# Mutating a minibinder against a Roseobacteraceae monooxygenase

A phenylalanine sits on a lysine-rich helix of the target, an antibiotic biosynthesis monooxygenase from Roseobacteraceae. The binder is a helical miniprotein of 84 residues. Every structure and binding outcome here is computed, not measured.

Target sequence: MILEIVRITVKEGTGDAFVQAMDEAMPLFKATEGCHGIEVLRSFEHPRHYFCLVKWDDVEAHTEKFQKSPDYKKLFNLIGATIEGEIETSHCEFLLRST

Starting binder: SERERRLAAQYEELMEEVFAALAEWVDDPDDVETFIRAFEDIFKRAEDAGNDDAARNLRAIFNFIKPALSDKDAERIERFMRNN

Predicted structure:
């Protein structure tokens, strides 16, 4: 199990629209084989910065199953109008956990 | 300025067009050629007008959708953007 972390900057004034679009997009992630959940976060320090945290079986579940599916194009169609600038993606392994 | 307002209006027009082309491609996923031609036309119009903000955002859009393209189709668009 790995974590995909995506940092997205949204256009000024479009944050609520982005959250609504991501809510509509959540079924696309959940329907993908090897997806175990998605969370959407907003930065306090940078209110136009949002983070999407997605748990996958492995990197290939994201890159070869989701990104190669028709659902990936649907995702972009839902959120694309709100996005401004760079999207940063990282795939991370879980090393330590405290309760 | 007049130029800044004209470029800002063009930016919004070009973004509406690229998202419309994406929506059409989602509805007809076997017809990637229509999407590629639309994207190339939109990018060229941004470059010809010197609309750097539009061109920059179109490159970001391409990088986001690139995983959904074949290697051949992605390379075609990349080559087009380098030559314009």
């Amino acid at each position: 199990m790995i974590l995909e972390i995506v940092r997205i900057t949204v256009k000024e004034g479009t944050g609520d629209a982005f959250v609504q679009a991501m809510d509509e997009a959540m079924p696309l992630f959940k329907a993908t084989e090897g997806c175990h959940g998605i969370e959407v976060l907003r930065s306090f320090e940078h209110p136009r910065h949002y983070f999407c945290l997605v748990k996958w079986d492995d990197v290939e579940a994201h890159t070869e199953k989701f990104q190669k599916s028709p659902d990936y194009k649907k995702l972009f169609n839902l959120i694309g109008a709100t996005i401004e600038g760079e999207i940063e993606t990282s795939h991370c392994e879980f090393l330590l956990r405290s309760t | 300025s007049e130029r800044e307002r004209r470029l800002a209006a063009q930016y919004e027009e070009l973004m509406e067009e690229v998202f419309a082309a994406l929506a059409e491609w989602v509805d007809d996923p076997d017809d990637v050629e229509t999407f590629i031609r639309a994207f190339e036309d939109i990018f060229k119009r941004a470059e010809d007008a010197g609309n750097d903000d539009a061109a920059r955002n179109l490159r970001a859009i391409f990088n986001f959708i690139k995983p959904a393209l074949s290697d051949k189709d992605a390379e075609r668009i990349e080559r087009f953007m380098r030559n314009n």

Each mutant is compared with its parent, the best design so far. The first parent has no reliably predicted pose on the target.

## Arginine in place of Ala23, threonine in place of Pro67

Would this mutant bind less well than the parent? Yes, it is predicted to. The mutations, in binder helices 1 and 3, leave the pose uncertain, so contacts cannot explain the decline.

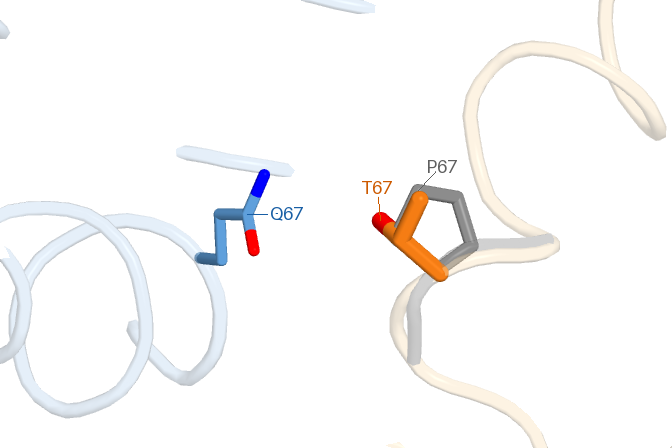
Threonine (orange) replaces Pro67 (gray) near target Gln67 (blue), with the old binder laid onto the new pose. Dashes in these pictures mark polar contacts in a single prediction; the discussion ignores those that don't recur across predictions.

## Serine in place of Asn57, histidine in place of Ala68

Does this pair retain, exceed or fall short of the parent's binding? It falls short in the prediction. Helix 3 gets one shorter polar side chain and one bulky ring, and the binder still finds no dependable placement.

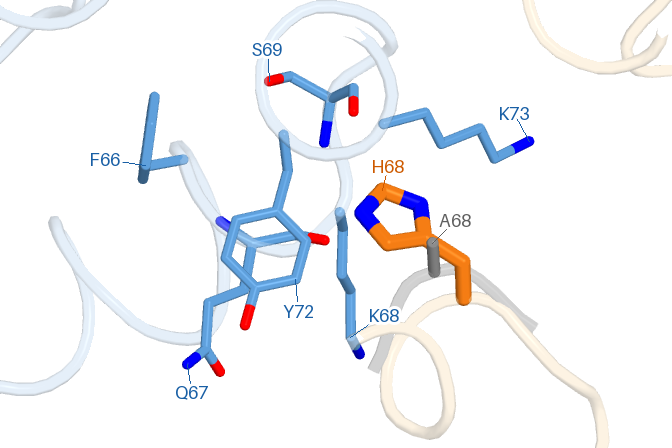
Histidine replaces Ala68, shown with target Tyr72 and Lys73.

## Arginine in place of Ala60, glutamate in place of Ala68

Would these mutations tighten or loosen the grip? Loosen it, as modelled. Two small helix 3 residues become long and charged, but without a trustworthy pose the cause stays open.

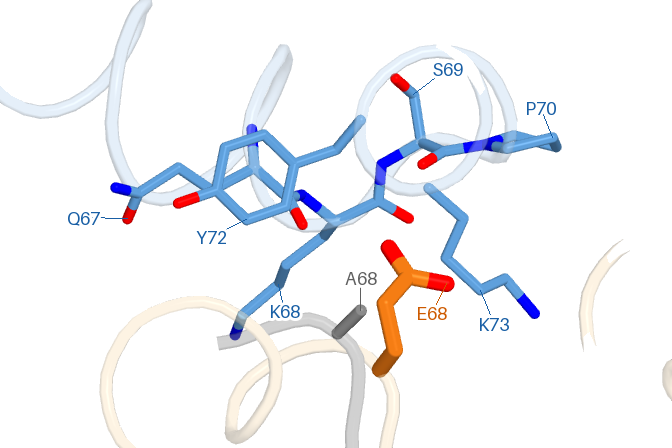
Glutamate replaces Ala68, shown with target Lys68 and Lys73.

## Histidine in place of Phe19

Is His19 likely to strengthen binding? No, the predicted effect is about neutral. This helix 1 ring becomes smaller and more polar, and the pose remains unresolved.

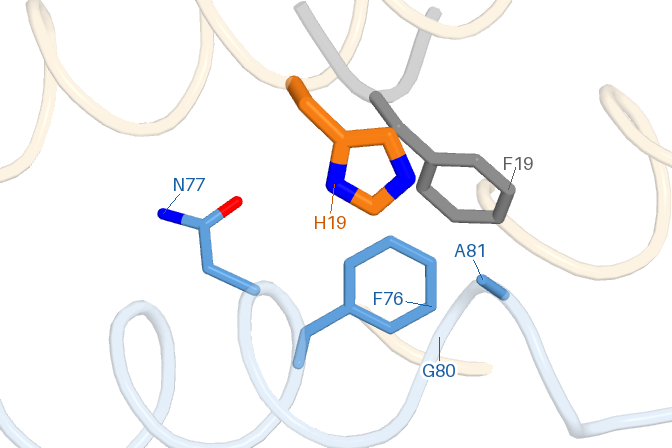
Histidine replaces Phe19, shown with target Phe76 and Gly80.

## Valine in place of Leu22, histidine in place of Phe64

If the parent acquires both, which way does binding move? Downward, by the prediction. Helices 1 and 3 each lose hydrophobic bulk, though no reliable pose shows whether that is why.

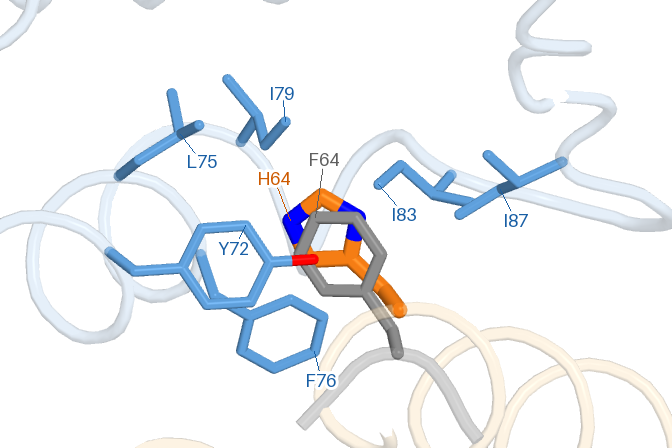
Histidine replaces Phe64, shown with target Tyr72 and Phe76.

## Phenylalanine in place of Tyr11, glutamine in place of Asn57

Does this mutant outperform the parent? Yes, by a wide predicted margin, and it becomes the parent. A credible pose appears, with binder Gln57 in helix 3 hydrogen bonding to the backbone of target loop residues Ile83 and Gly85. Glutamine is one carbon longer than asparagine, which may bring its amide within reach. Binder Phe11, in helix 1, makes no steady target contact. Because the mutations arrive together, neither can take sole credit.

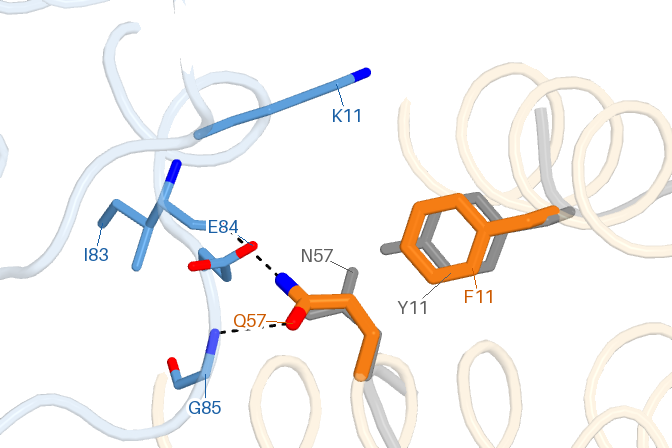
Glutamine replaces Asn57 and phenylalanine replaces Tyr11, shown with target Ile83 and Gly85.

## Methionine in place of Gln57, lysine in place of Arg59

Would this mutant bind less well? Yes, it is predicted to be far worse, and the pose becomes unreliable again. Methionine has no amide to repeat the bonds to target Ile83 and Gly85, while binder Arg59 only grazes target Glu86 in the parent. Losing Gln57 is the likelier cause, though it is not tested alone.

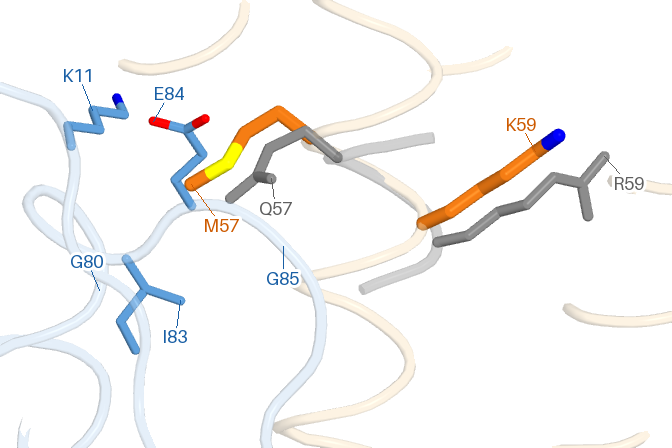
Methionine replaces Gln57 and lysine replaces Arg59, shown with target Ile83 and Gly85.

## Methionine in place of Phe64, leucine in place of Ala68

Is the parent's binding retained, exceeded or diminished? Roughly retained, as computed, so the parent stays. Binder Met64 keeps the backbone hydrogen bond to target Tyr72 and the packing against Phe76, Ile83 and Ile87, but no longer packs against Tyr72. Binder Leu68 extends alanine's contact with target Lys73 to Lys68 and Tyr72. Elsewhere, binder Val26 gains target Asn77, and binder Pro67 loses Tyr72. Gains and losses may cancel.

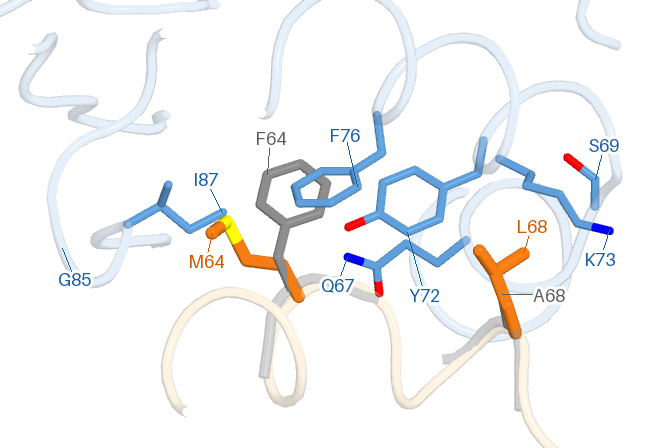
Methionine replaces Phe64 and leucine replaces Ala68, shown with target Tyr72, Lys73 and Phe76.

## Threonine in place of Leu22, asparagine in place of Pro67

Would this pair tighten or loosen the hold? The prediction loosens it greatly. Binder Thr22 still meets target Phe76 but trades leucine's packing against Asn77 for a hydrogen bond. Binder Asn67 keeps proline's contacts with target Gln67 and Tyr72 and adds a backbone hydrogen bond with Lys68, while binder Phe64 gains target Leu75. These additions may not repay the lost hydrophobic surface or proline's rigidity, but either mutation could be responsible.

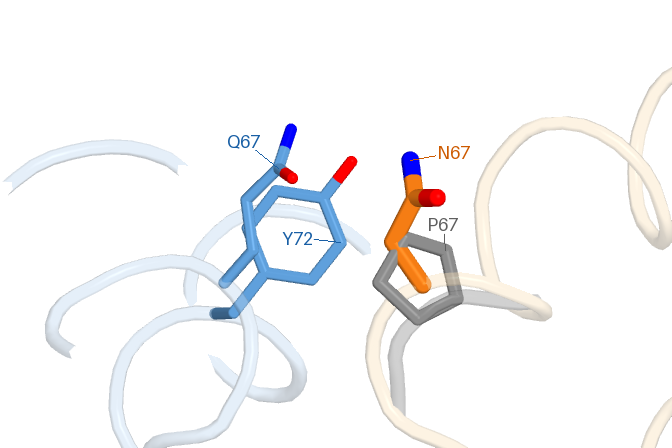
Asparagine replaces Pro67, shown with target Gln67 and Tyr72.

## Alanine in place of Val26, phenylalanine in place of Ala68

Are these mutations likely to strengthen binding? No, they are expected to weaken it sharply, and no dependable pose survives. In the parent, both residues rest against target Lys73, from helices 1 and 3. Shrinking one could remove support and enlarging the other could crowd the lysine; the effects cannot be separated.

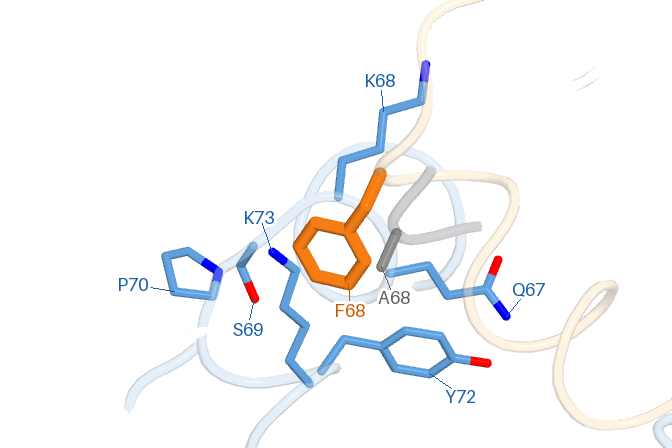
Phenylalanine replaces Ala68, shown with target Tyr72 and Lys73.

## Histidine in place of Phe19, serine in place of Ala21

With these two in helix 1, which way does binding move? Upward in the prediction, making this mutant the parent. Binder His19 lies against target Phe76, Gly80 and Ala81, just as phenylalanine does, and position 21 has no steady target contact before or after. The contacts do not explain the gain. His19 alone is neutral in the starting design, so the benefit may depend on a settled pose or on Ser21.

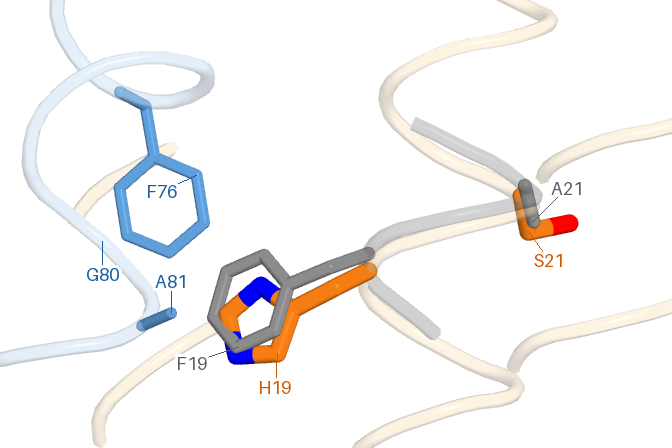
Histidine replaces Phe19 and serine replaces Ala21, shown with target Phe76, Gly80 and Ala81.

## Methionine in place of Phe64

Does the Met64 mutant outperform the parent? No, it is predicted to underperform. The backbone hydrogen bond to target Tyr72 and contacts with Phe76, Ile83 and Ile87 persist, but packing against Tyr72 and Ile79 disappears. A broad ring probably fills this hydrophobic patch better than a flexible chain. In the earlier pairing, Leu68 may have compensated.

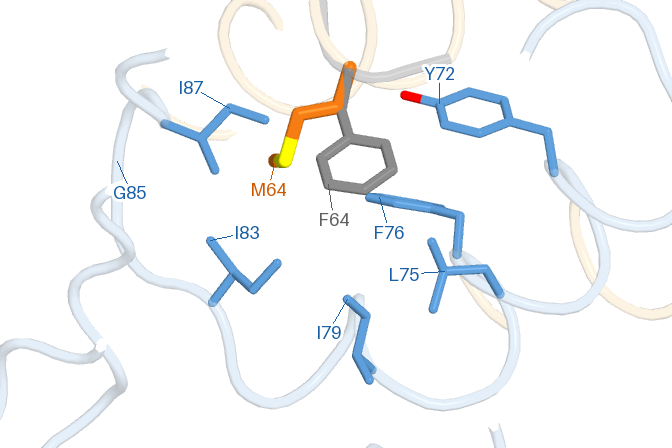
Methionine replaces Phe64, shown with target Tyr72, Phe76 and Ile79.

## Glutamine in place of Pro29

Would the Gln29 mutant bind less well? No, about as well, as modelled, and the parent stays. This binder loop proline only brushes target Lys73, and glutamine has no steady contact, although binder Val26 gains target Lys74. The position seems peripheral.

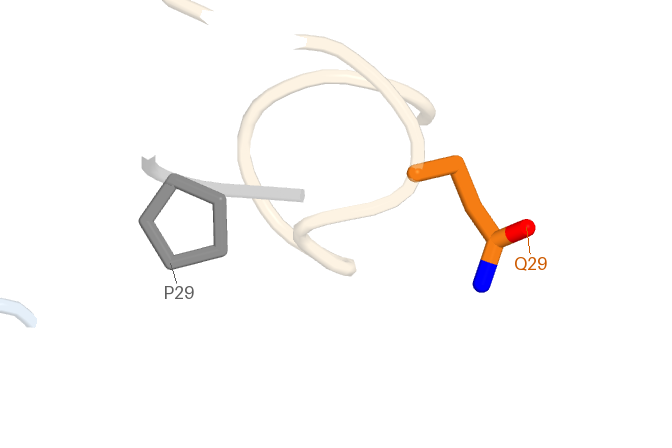
Glutamine replaces Pro29, with the old binder laid onto the new pose and no target residue close enough to draw.

## Phenylalanine in place of Leu22

Does Phe22 match, exceed or fall short of the parent? It exceeds it in predicted binding and is carried forward. In this parent, leucine touches only target Phe76, whereas phenylalanine also reaches Lys73 and Asn77. The larger ring plausibly covers more of the target helix, meeting both an aromatic partner and lysine's hydrocarbon stem.

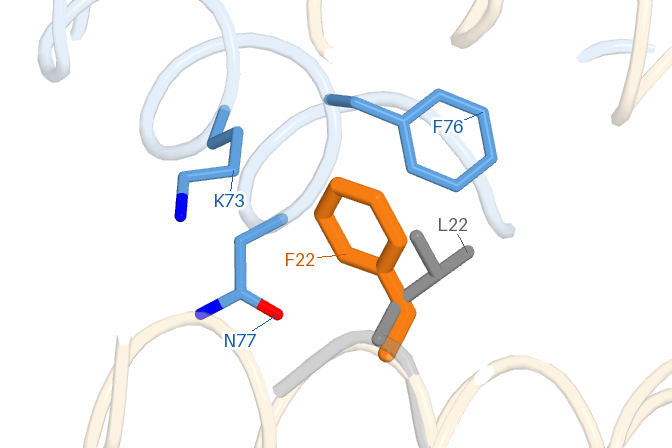
Phenylalanine replaces Leu22, shown with target Lys73, Phe76 and Asn77.

## Lysine in place of Phe22, tryptophan in place of Arg59

Would this pair tighten or loosen the grip? Loosen it greatly, the prediction says. Binder Lys22 still packs against target Phe76 and Asn77 and adds hydrogen bonds to Asn77's side chain and backbone, but loses Lys73. Binder Val26 gains target Lys74, and binder Trp59, like arginine, scarcely meets Glu86. Trading a ring for a positive charge beside the target's lysines is the likelier problem, though Trp59 may contribute.

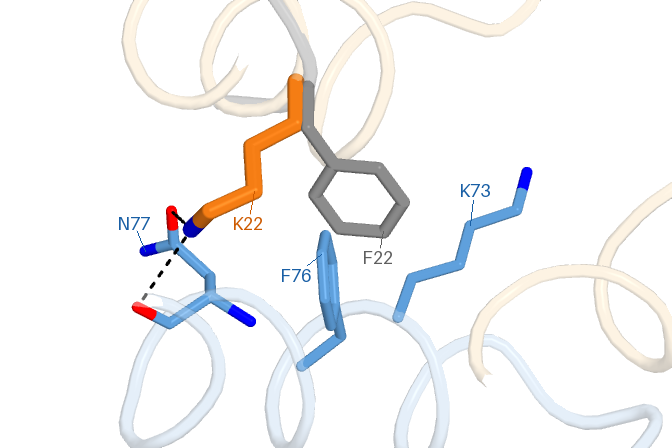
Lysine replaces Phe22, shown with target Lys73, Phe76 and Asn77.

## Glycine in place of Ile65

Is Gly65 likely to strengthen binding? No, a large loss is predicted. Isoleucine packs against target Phe76, while glycine makes no steady contact, and binder Phe22 and Val26 both lose target Asn77. Glycine probably leaves a gap and may also destabilize helix 3.

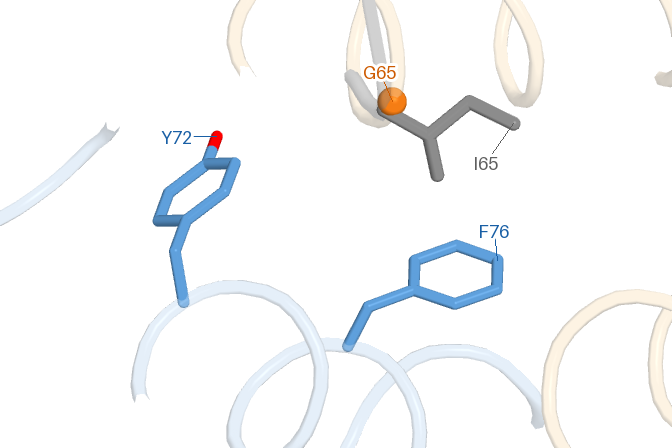
Glycine replaces Ile65, shown with target Tyr72 and Phe76.

## What this target wants from a binder

The best design carries Phe11, His19, Ser21, Phe22 and Gln57. It has a confident modelled interface and is predicted to bind far better than the start.

Final binder: SERERRLAAQFEELMEEVHASFAEWVDDPDDVETFIRAFEDIFKRAEDAGNDDAARQLRAIFNFIKPALSDKDAERIERFMRNN

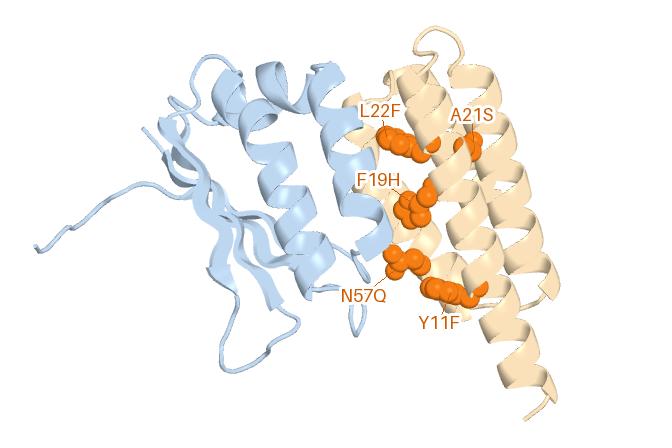
The final complex shows the target in pale blue, the binder in pale orange and the side chains changed from the start as orange spheres.

The predictions favor surrounding target Phe76 with binder His19, Phe22, Ile61, Phe64 and Ile65. They prefer aromatic rings at 22 and 64 and hydrophobic bulk at 65. At 57, they favor glutamine, whose amide can reach the target backbone at Ile83 and Gly85, although that evidence comes from paired mutations.

Around this core, binder Trp25, Val26 and Ala68 flank target Lys73, and binder Pro67 meets target Gln67 and Tyr72. Binder Ala60 lies against the target loop, binder Asn63 hydrogen bonds to target Glu86, and binder Glu12 forms a salt bridge with target Lys11. None of these is mutated alone, so their individual worth is uncertain.

The predictions argue against glycine at 65, methionine alone at 64 and, less directly, polar side chains at 22 or losing the amide at 57. Added hydrogen bonds do not rescue the mutants that give up hydrophobic side chains beside target Phe76.